Substitutions in a minibinder against a Microcoleus dehydratase

The binder covered a surface where helix meets strand on a putative pterin-4-alpha-carbinolamine dehydratase from Microcoleus. The helical part offered hydrophobic side chains among polar ones, the strand offered backbone for hydrogen bonding, and an adjoining loop presented a histidine.

Target sequence: MSSKFVAQNYENSKLKPLSEKEVSQRLQNLPNWTREGKTIKYTHEFKNFVEAVSFVNCLISPSEKAGHHPDIAIAYNRVTISLTTHDAEALTQQDFDLAETISKLVSDWMPGNVCLVVEGSG

Starting 70-residue minibinder: MEEEEDDEVYIIVVRGGELPYVLRYLARRGARRKARWRIYIRARYANDDDDDDDDDDDDARFVVEIRRIS

Here is the predicted structure of the unmutated complex.
Amino acid sequence: MSSKFVAQNYENSKLKPLSEKEVSQRLQNLPNWTREGKTIKYTHEFKNFVEAVSFVNCLISPSEKAGHHPDIAIAYNRVTISLTTHDAEALTQQDFDLAETISKLVSDWMPGNVCLVVEGSG
Amino acid sequence: MEEEEDDEVYIIVVRGGELPYVLRYLARRGARRKARWRIYIRARYANDDDDDDDDDDDDARFVVEIRRIS
Repeated sequence: MSSKFVAQNYENSKLKPLSEKEVSQRLQNLPNWTREGKTIKYTHEFKNFVEAVSFVNCLISPSEKAGHHPDIAIAYNRVTISLTTHDAEALTQQDFDLAETISKLVSDWMPGNVCLVVEGSG
Repeated sequence: MEEEEDDEVYIIVVRGGELPYVLRYLARRGARRKARWRIYIRARYANDDDDDDDDDDDDARFVVEIRRIS
């Protein structure tokens, strides 16, 4: 089995549960993320609801491209992002790759940033 | 104008292309009415394994729960 075998190996790597030590190591590079069982969580307060919404809209494209989506909670200006890999019943590299992307977006965030469709589309 | 409906909850299902517009609508409405929202967004995966995720993205992409909190 030619191409299927290669693709199957790639998928298995994405669903490979990380060991406890691997999770701890990766969390050291993500200082604002905390672990709750099979989930990692991140909470950030933005200046206001418009900023929180703008940030969440910036997460859509990376999540779609990765085929992996966080649970997102917006409480006015506070955004909580939760990541887990349900099919693995564990944290996997996909969770940490996306967490890394999210953390970079937060670190690079400037008031007034917009990386989504402008309002003129309506 | 300080009256709020704490128990009002809306649940909608939107595609990824629609989600930014819904969120912007809520942001604009909340600013005008001093409404504060709690919004939960989760992707609706096909947890069935019989298909790849190629076509699942078209079905229902995001379940959005919207609750006014003030």

All structures and outcomes here were computed, not measured.

Initially, L19, P20, L23 and A27 on the binder's helix lay along target F49, V53, V56, N57 and I60. The binder's second strand made backbone hydrogen bonds from W37, I39 and I41 to target Y76, I74 and I72, respectively, while binder A43, Y45 and F62 gathered around target H69. Each round was compared with the parent sequence, the best design so far, and only improvements were carried forward.

In round 1, the takeaway for L26N/R42E was weaker predicted binding. Helix residue L26 had grazed target F49, and strand residue R42 had grazed target P70 and D71. The variant could not be placed reliably. Lost hydrophobic surface or repulsion from the target's aspartate could have been responsible.

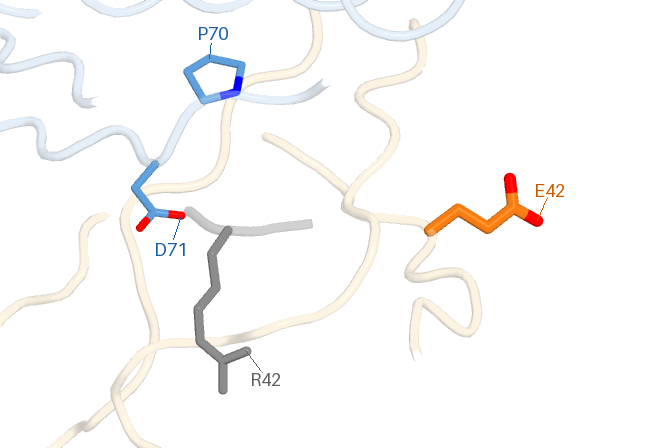
R42E overlaid on the parent's pose near target P70 and D71, with the old side chain gray, the new one orange and target residues blue. Only one of the repeated predictions is pictured each time, with dashes for its possible hydrogen bonds; only those that persist from model to model count as bonds in the text.

In round 2, with I39N/Y40D in place, the binder was predicted to bind worse. On the second strand, I39 had rested against target F49 and I74, and Y40 against target A73. No dependable pose emerged, suggesting that polar replacements suited this nonpolar patch poorly.

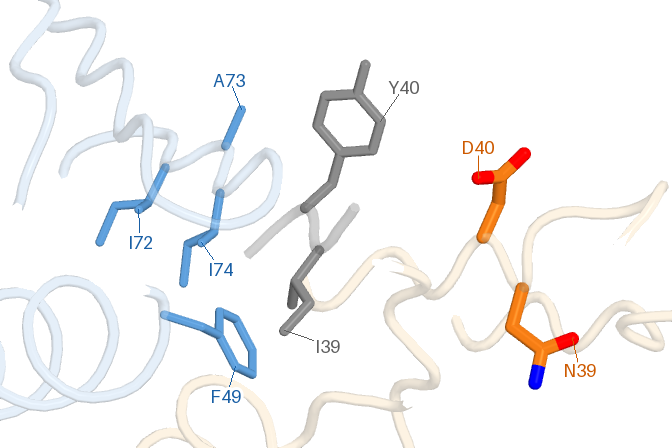
I39N/Y40D overlaid on the parent's pose beside target F49, A73 and I74.

When introduced in round 3, A60V improved predicted binding. Alanine on the third strand had made no lasting contact, whereas valine reached target H69, probably through its two extra methyl groups. A60V entered the parent sequence.

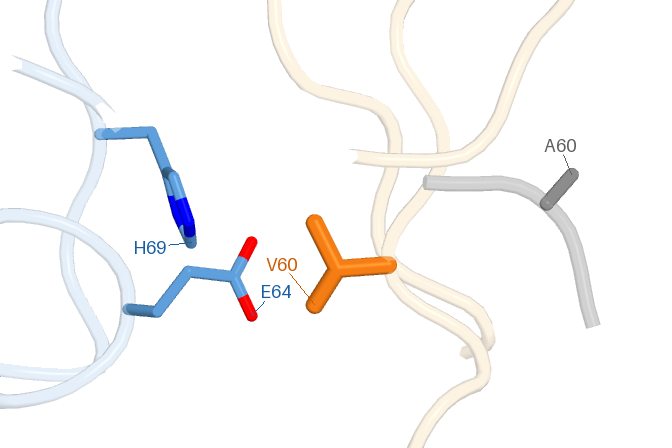
A60V near target E64 and H69, with the old binder overlaid on the new pose.

For R38W/I41S in round 4, predicted binding deteriorated sharply. R38 had only brushed target I74 and A75, but I41 had both packed against target I72 and paired with its backbone. The variant had no reliable pose. Serine may have removed needed packing, although the bulky tryptophan could also have interfered.

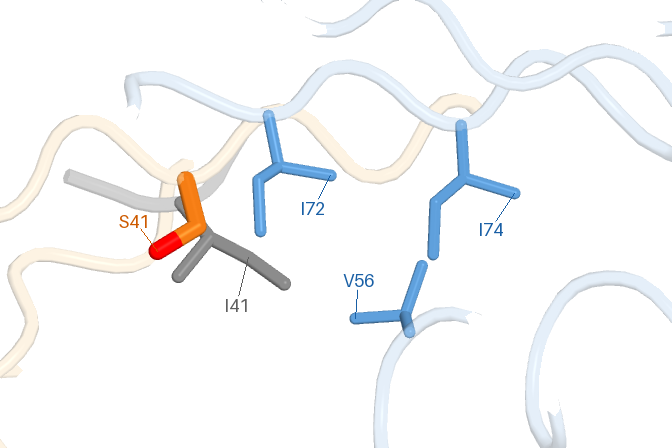
I41S overlaid on the parent's pose beside target V56, I72 and I74.

With L19N/R38A in round 5, the binder was expected to bind far worse. Helix residue L19 had covered target I60, and the variant could not be positioned with confidence. Losing that hydrophobic pairing seemed a likelier cause than losing the light contacts of binder R38, but neither was tested alone.

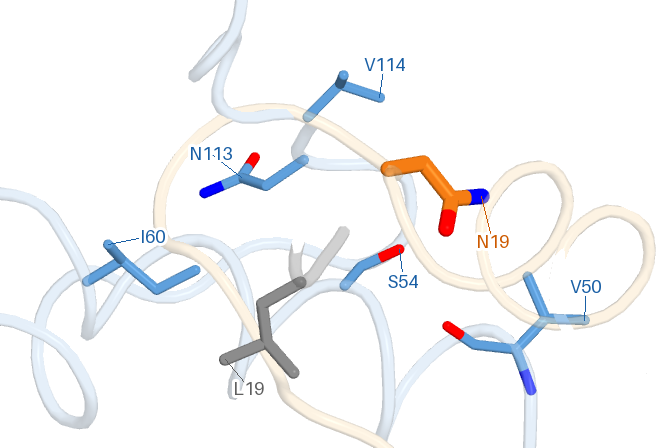
L19N overlaid on the parent's pose, with target residues including I60.

Introducing W37Y/D52M in round 6 improved modelled binding. Like tryptophan, Y37 leaned on target F49 and hydrogen-bonded to the backbone of target Y76. Loop position 52 made no steady contact either way, and binder Y45 stopped packing against target H69. These contacts did not explain the gain. Both substitutions were kept.

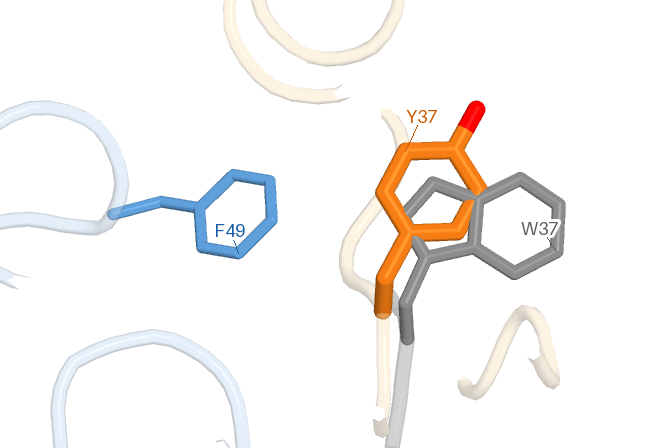
W37Y beside target F49.

The result for Y21L/I41F in round 7 was much weaker predicted binding. Helix residue Y21 had lacked a regular partner, whereas I41 had fitted against target I72. No trustworthy pose remained. Phenylalanine is hydrophobic too, so its larger, rigid shape may have disturbed the strand pairing.

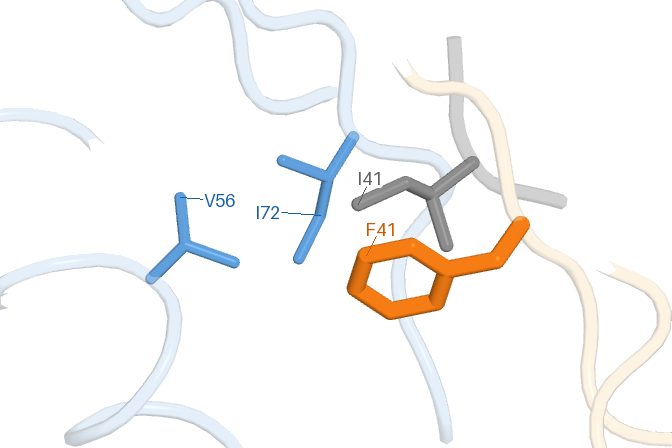
I41F beside target V56 and I72.

Carrying L23K/R42D in round 8, the binder was predicted to bind far worse. L23 had nestled among target V53, V56 and N57, and R42 had lain against target D71. The variant's placement was uncertain. Burying lysine among valines and bringing two aspartates together were both plausible penalties.

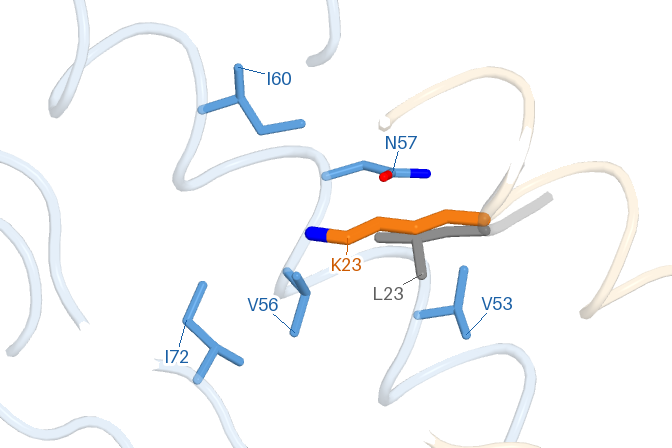
L23K overlaid on the parent's pose among target V53, V56 and N57.

In round 9, Y21N had little effect on predicted binding. Neither side chain engaged the target consistently, although binder Y45 regained its packing against target H69. The substitution was not kept, but this tolerance pointed toward I41F as the likelier problem in round 7.

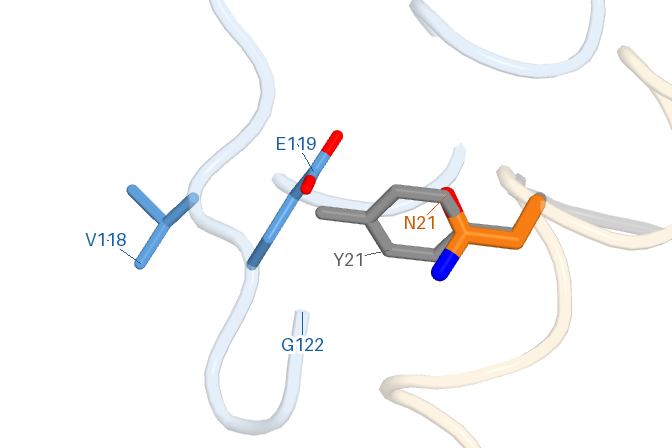
Y21N with target V118, E119 and G122.

For G16P/P20S/R38N/F62Y in round 10, predicted binding improved. On the helix, P16 settled against target E64, which glycine had hardly reached. P20 had contacted target N57, I60 and L116, with a backbone hydrogen bond to N57; S20 also bonded to N57 and touched target V117. N38 remained peripheral. On the third strand, Y62 preserved the packing against target H69 and added a hydrogen bond to target E64, which its hydroxyl made possible.

Elsewhere, binder Y45 regained packing with target H69, while binder A27 and I41 lost theirs with target F49 and I72, respectively. No single substitution could be credited, and all four were carried forward.

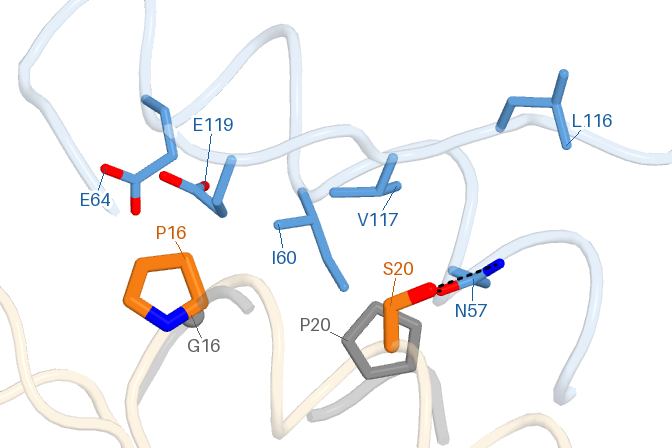
P20S and G16P with target N57, I60, E64 and V117.

With L26I/Y37F in round 11, the binder was expected to bind about the same. I26 engaged target F49 more fully, and F37 preserved tyrosine's contacts, suggesting that the hydroxyl was dispensable. Binder N38 gained target A75, but binder S20 lost its hydrogen bond and L23 its contacts with the target's valines. The parent sequence stayed.

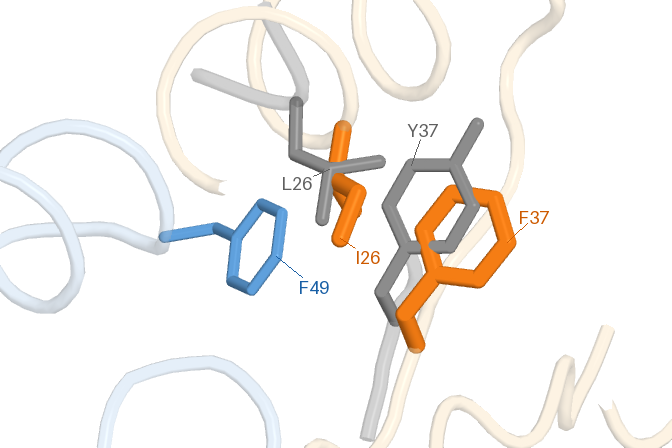
Y37F and L26I around target F49.

When introduced in round 12, A43S/Y45R left predicted binding essentially unchanged. Serine touched target H69 as alanine had. Y45 had packed against that histidine and hydrogen-bonded to it and to the backbone of target G67; R45 instead formed a salt bridge with target D87. One polar arrangement apparently compensated for the other, and neither substitution was kept.

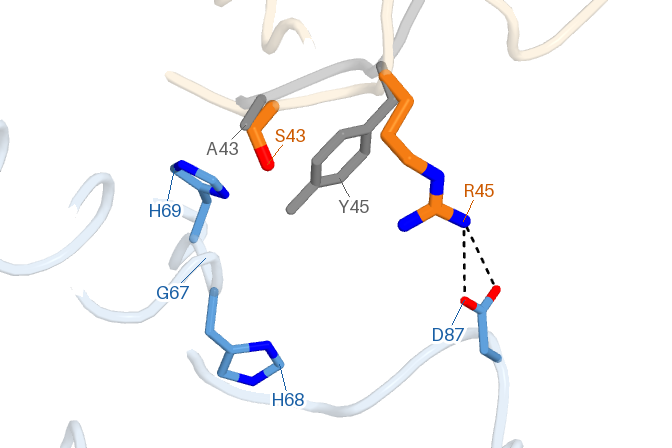
Y45R and A43S with target G67, H69 and D87.

The takeaway for G30S/A31E in round 13 was stronger predicted binding. These helix positions had scarcely reached target F49 and V50; now S30 packed against the former and E31 against the latter. Added reach may have helped, since even glutamate has a nonpolar stem. Binder N38 also gained target A75, while binder S20 lost target V117. Both substitutions joined the parent sequence.

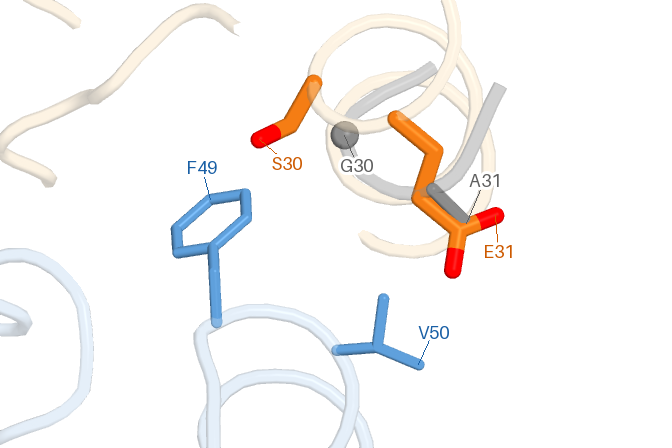
G30S/A31E beside target F49 and V50.

With A27I/D48A in round 14, modelled binding was about the same. Isoleucine met target V50 and V53 just as alanine had, and loop position 48 still had no stable partner. The helix apparently had room for a branched hydrophobic residue but gained nothing from it, and the parent sequence stayed.

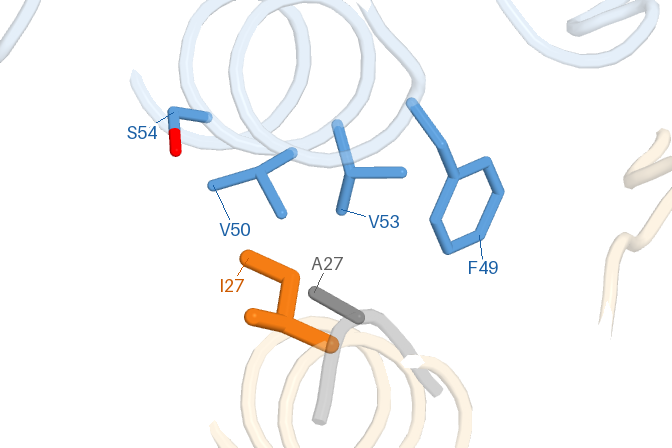
A27I beside target V50 and V53.

In round 15, L23I/L26I/S30D/E31Q greatly impaired predicted binding. All four helix positions kept their partners, and I23 added target V53, but binder Y37 lost its backbone hydrogen bond to target Y76. A charge against target F49 or β-branched residues in the helix might have been costly, though the contacts hardly explained so large a drop.

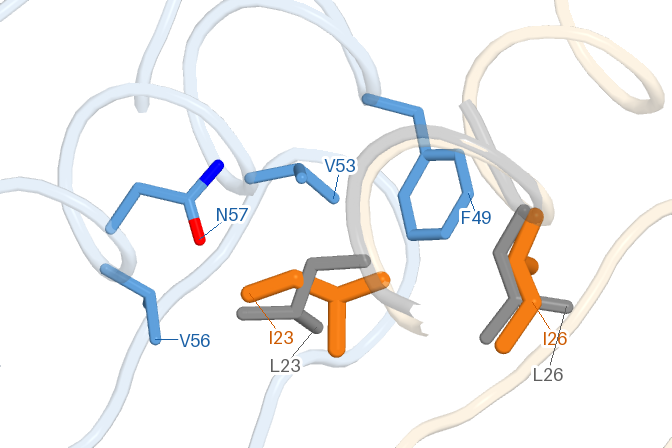
L23I and L26I with target F49, V53, V56 and N57.

For Y40I/A43P in round 16, predicted binding held steady. Position 40 gave up target A73 and merely skimmed target I72, while proline extended position 43's contacts from target H69 to P70 and D71 as well. Loss and gain along the strand may have cancelled, and the pair was dropped.

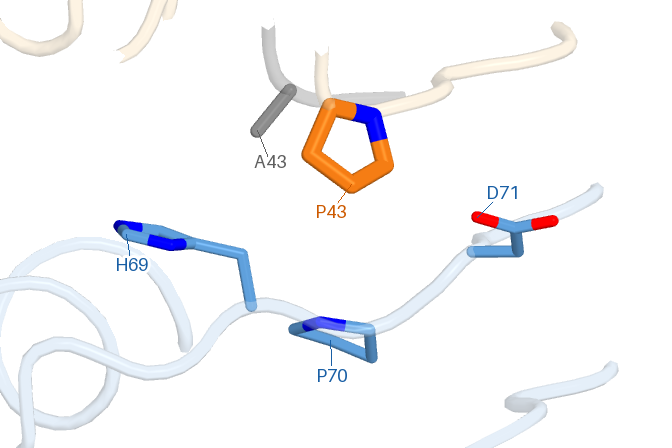
A43P beside target H69, P70 and D71.

With L23Y/A27F/E31I/R36F in round 17, the binder was predicted to bind far worse. The three helix residues had covered target V50, V53, V56 and N57, and strand residue R36 had rested on target Y76. No credible pose was found. Two new aromatic rings might have crowded the helix interface, but their effects were not isolated.

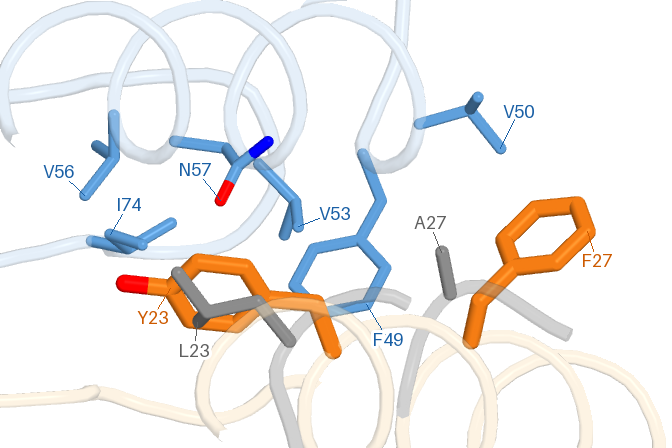
L23Y and A27F with target V50, V53, V56 and N57.

Introduced alone in round 18, A27H severely weakened modelled binding. Alanine had touched target V50 and V53, but histidine retained only V50. Because isoleucine had been tolerated, the ring's polarity or shape seemed a better explanation than size alone.

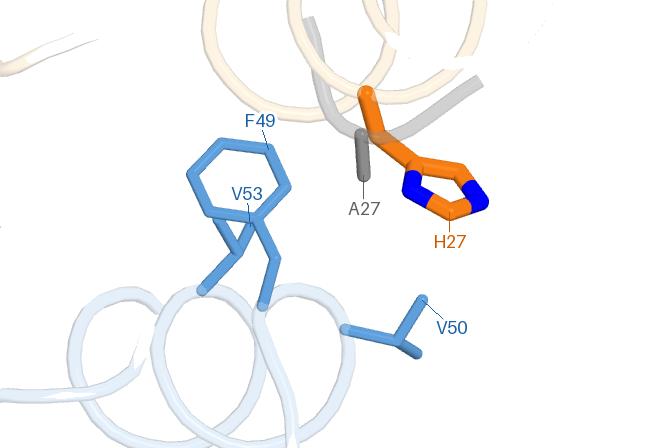
A27H beside target F49, V50 and V53.

For S20Q/A27M/V60N/Y62N in round 19, predicted binding fell steeply. Q20 traded the hydrogen bond to target N57 for contact with target V117, while M27 kept both target valines. N60 hydrogen-bonded to target H69 instead of packing against it, and N62 lost both target H69 and E64. Uncovering the histidine plausibly contributed, though the helix substitutions could have too.

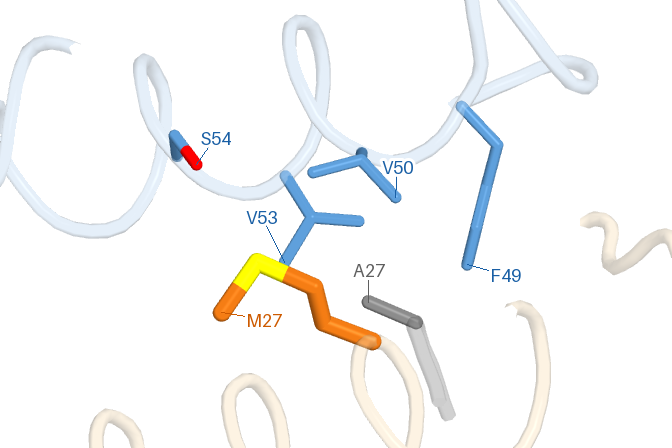
A27M beside target V50, V53 and S54.

The best design came from round 13 and was predicted to bind far better than the start, with a confidently modelled interface. It carried G16P/P20S/G30S/A31E/W37Y/R38N/D52M/A60V/F62Y.

Final sequence: MEEEEDDEVYIIVVRPGELSYVLRYLARRSERRKARYNIYIRARYANDDDDMDDDDDDDVRYVVEIRRIS

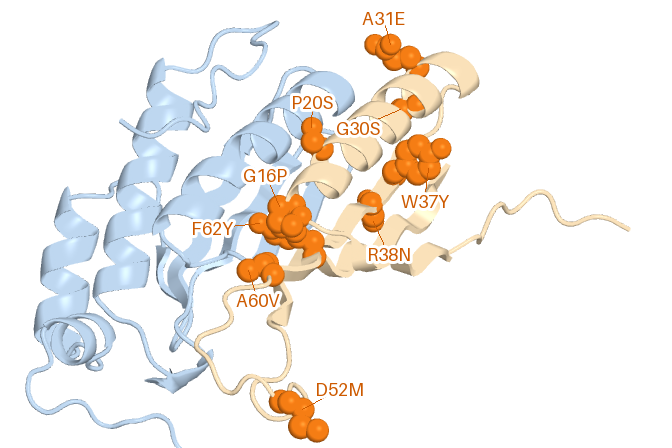
The final complex, with the target pale blue, the binder pale orange and side chains that differ from the start as orange spheres.

Overall, the predictions favored a binder helix with leucines at 19 and 23 against target I60 and V56, alanine or isoleucine at 27 against target V50 and V53, and serine and glutamate at 30 and 31 reaching target F49 and V50. Beside it, they favored a strand paired with the backbone of target I72, I74 and Y76, carrying an aromatic residue at 37 and isoleucines at 39 and 41. Target H69 was well served by binder V60, the only gain traced to a single substitution, and by binder Y62, which also hydrogen-bonded to target E64.

Binder positions 21, 43, 45 and 48 tolerated some change. The predictions disfavored histidine at 27 and, less certainly because substitutions came in groups, polar or charged residues at 19, 23 and 39, serine or phenylalanine at 41, an acid at 42, and asparagines at 60 and 62.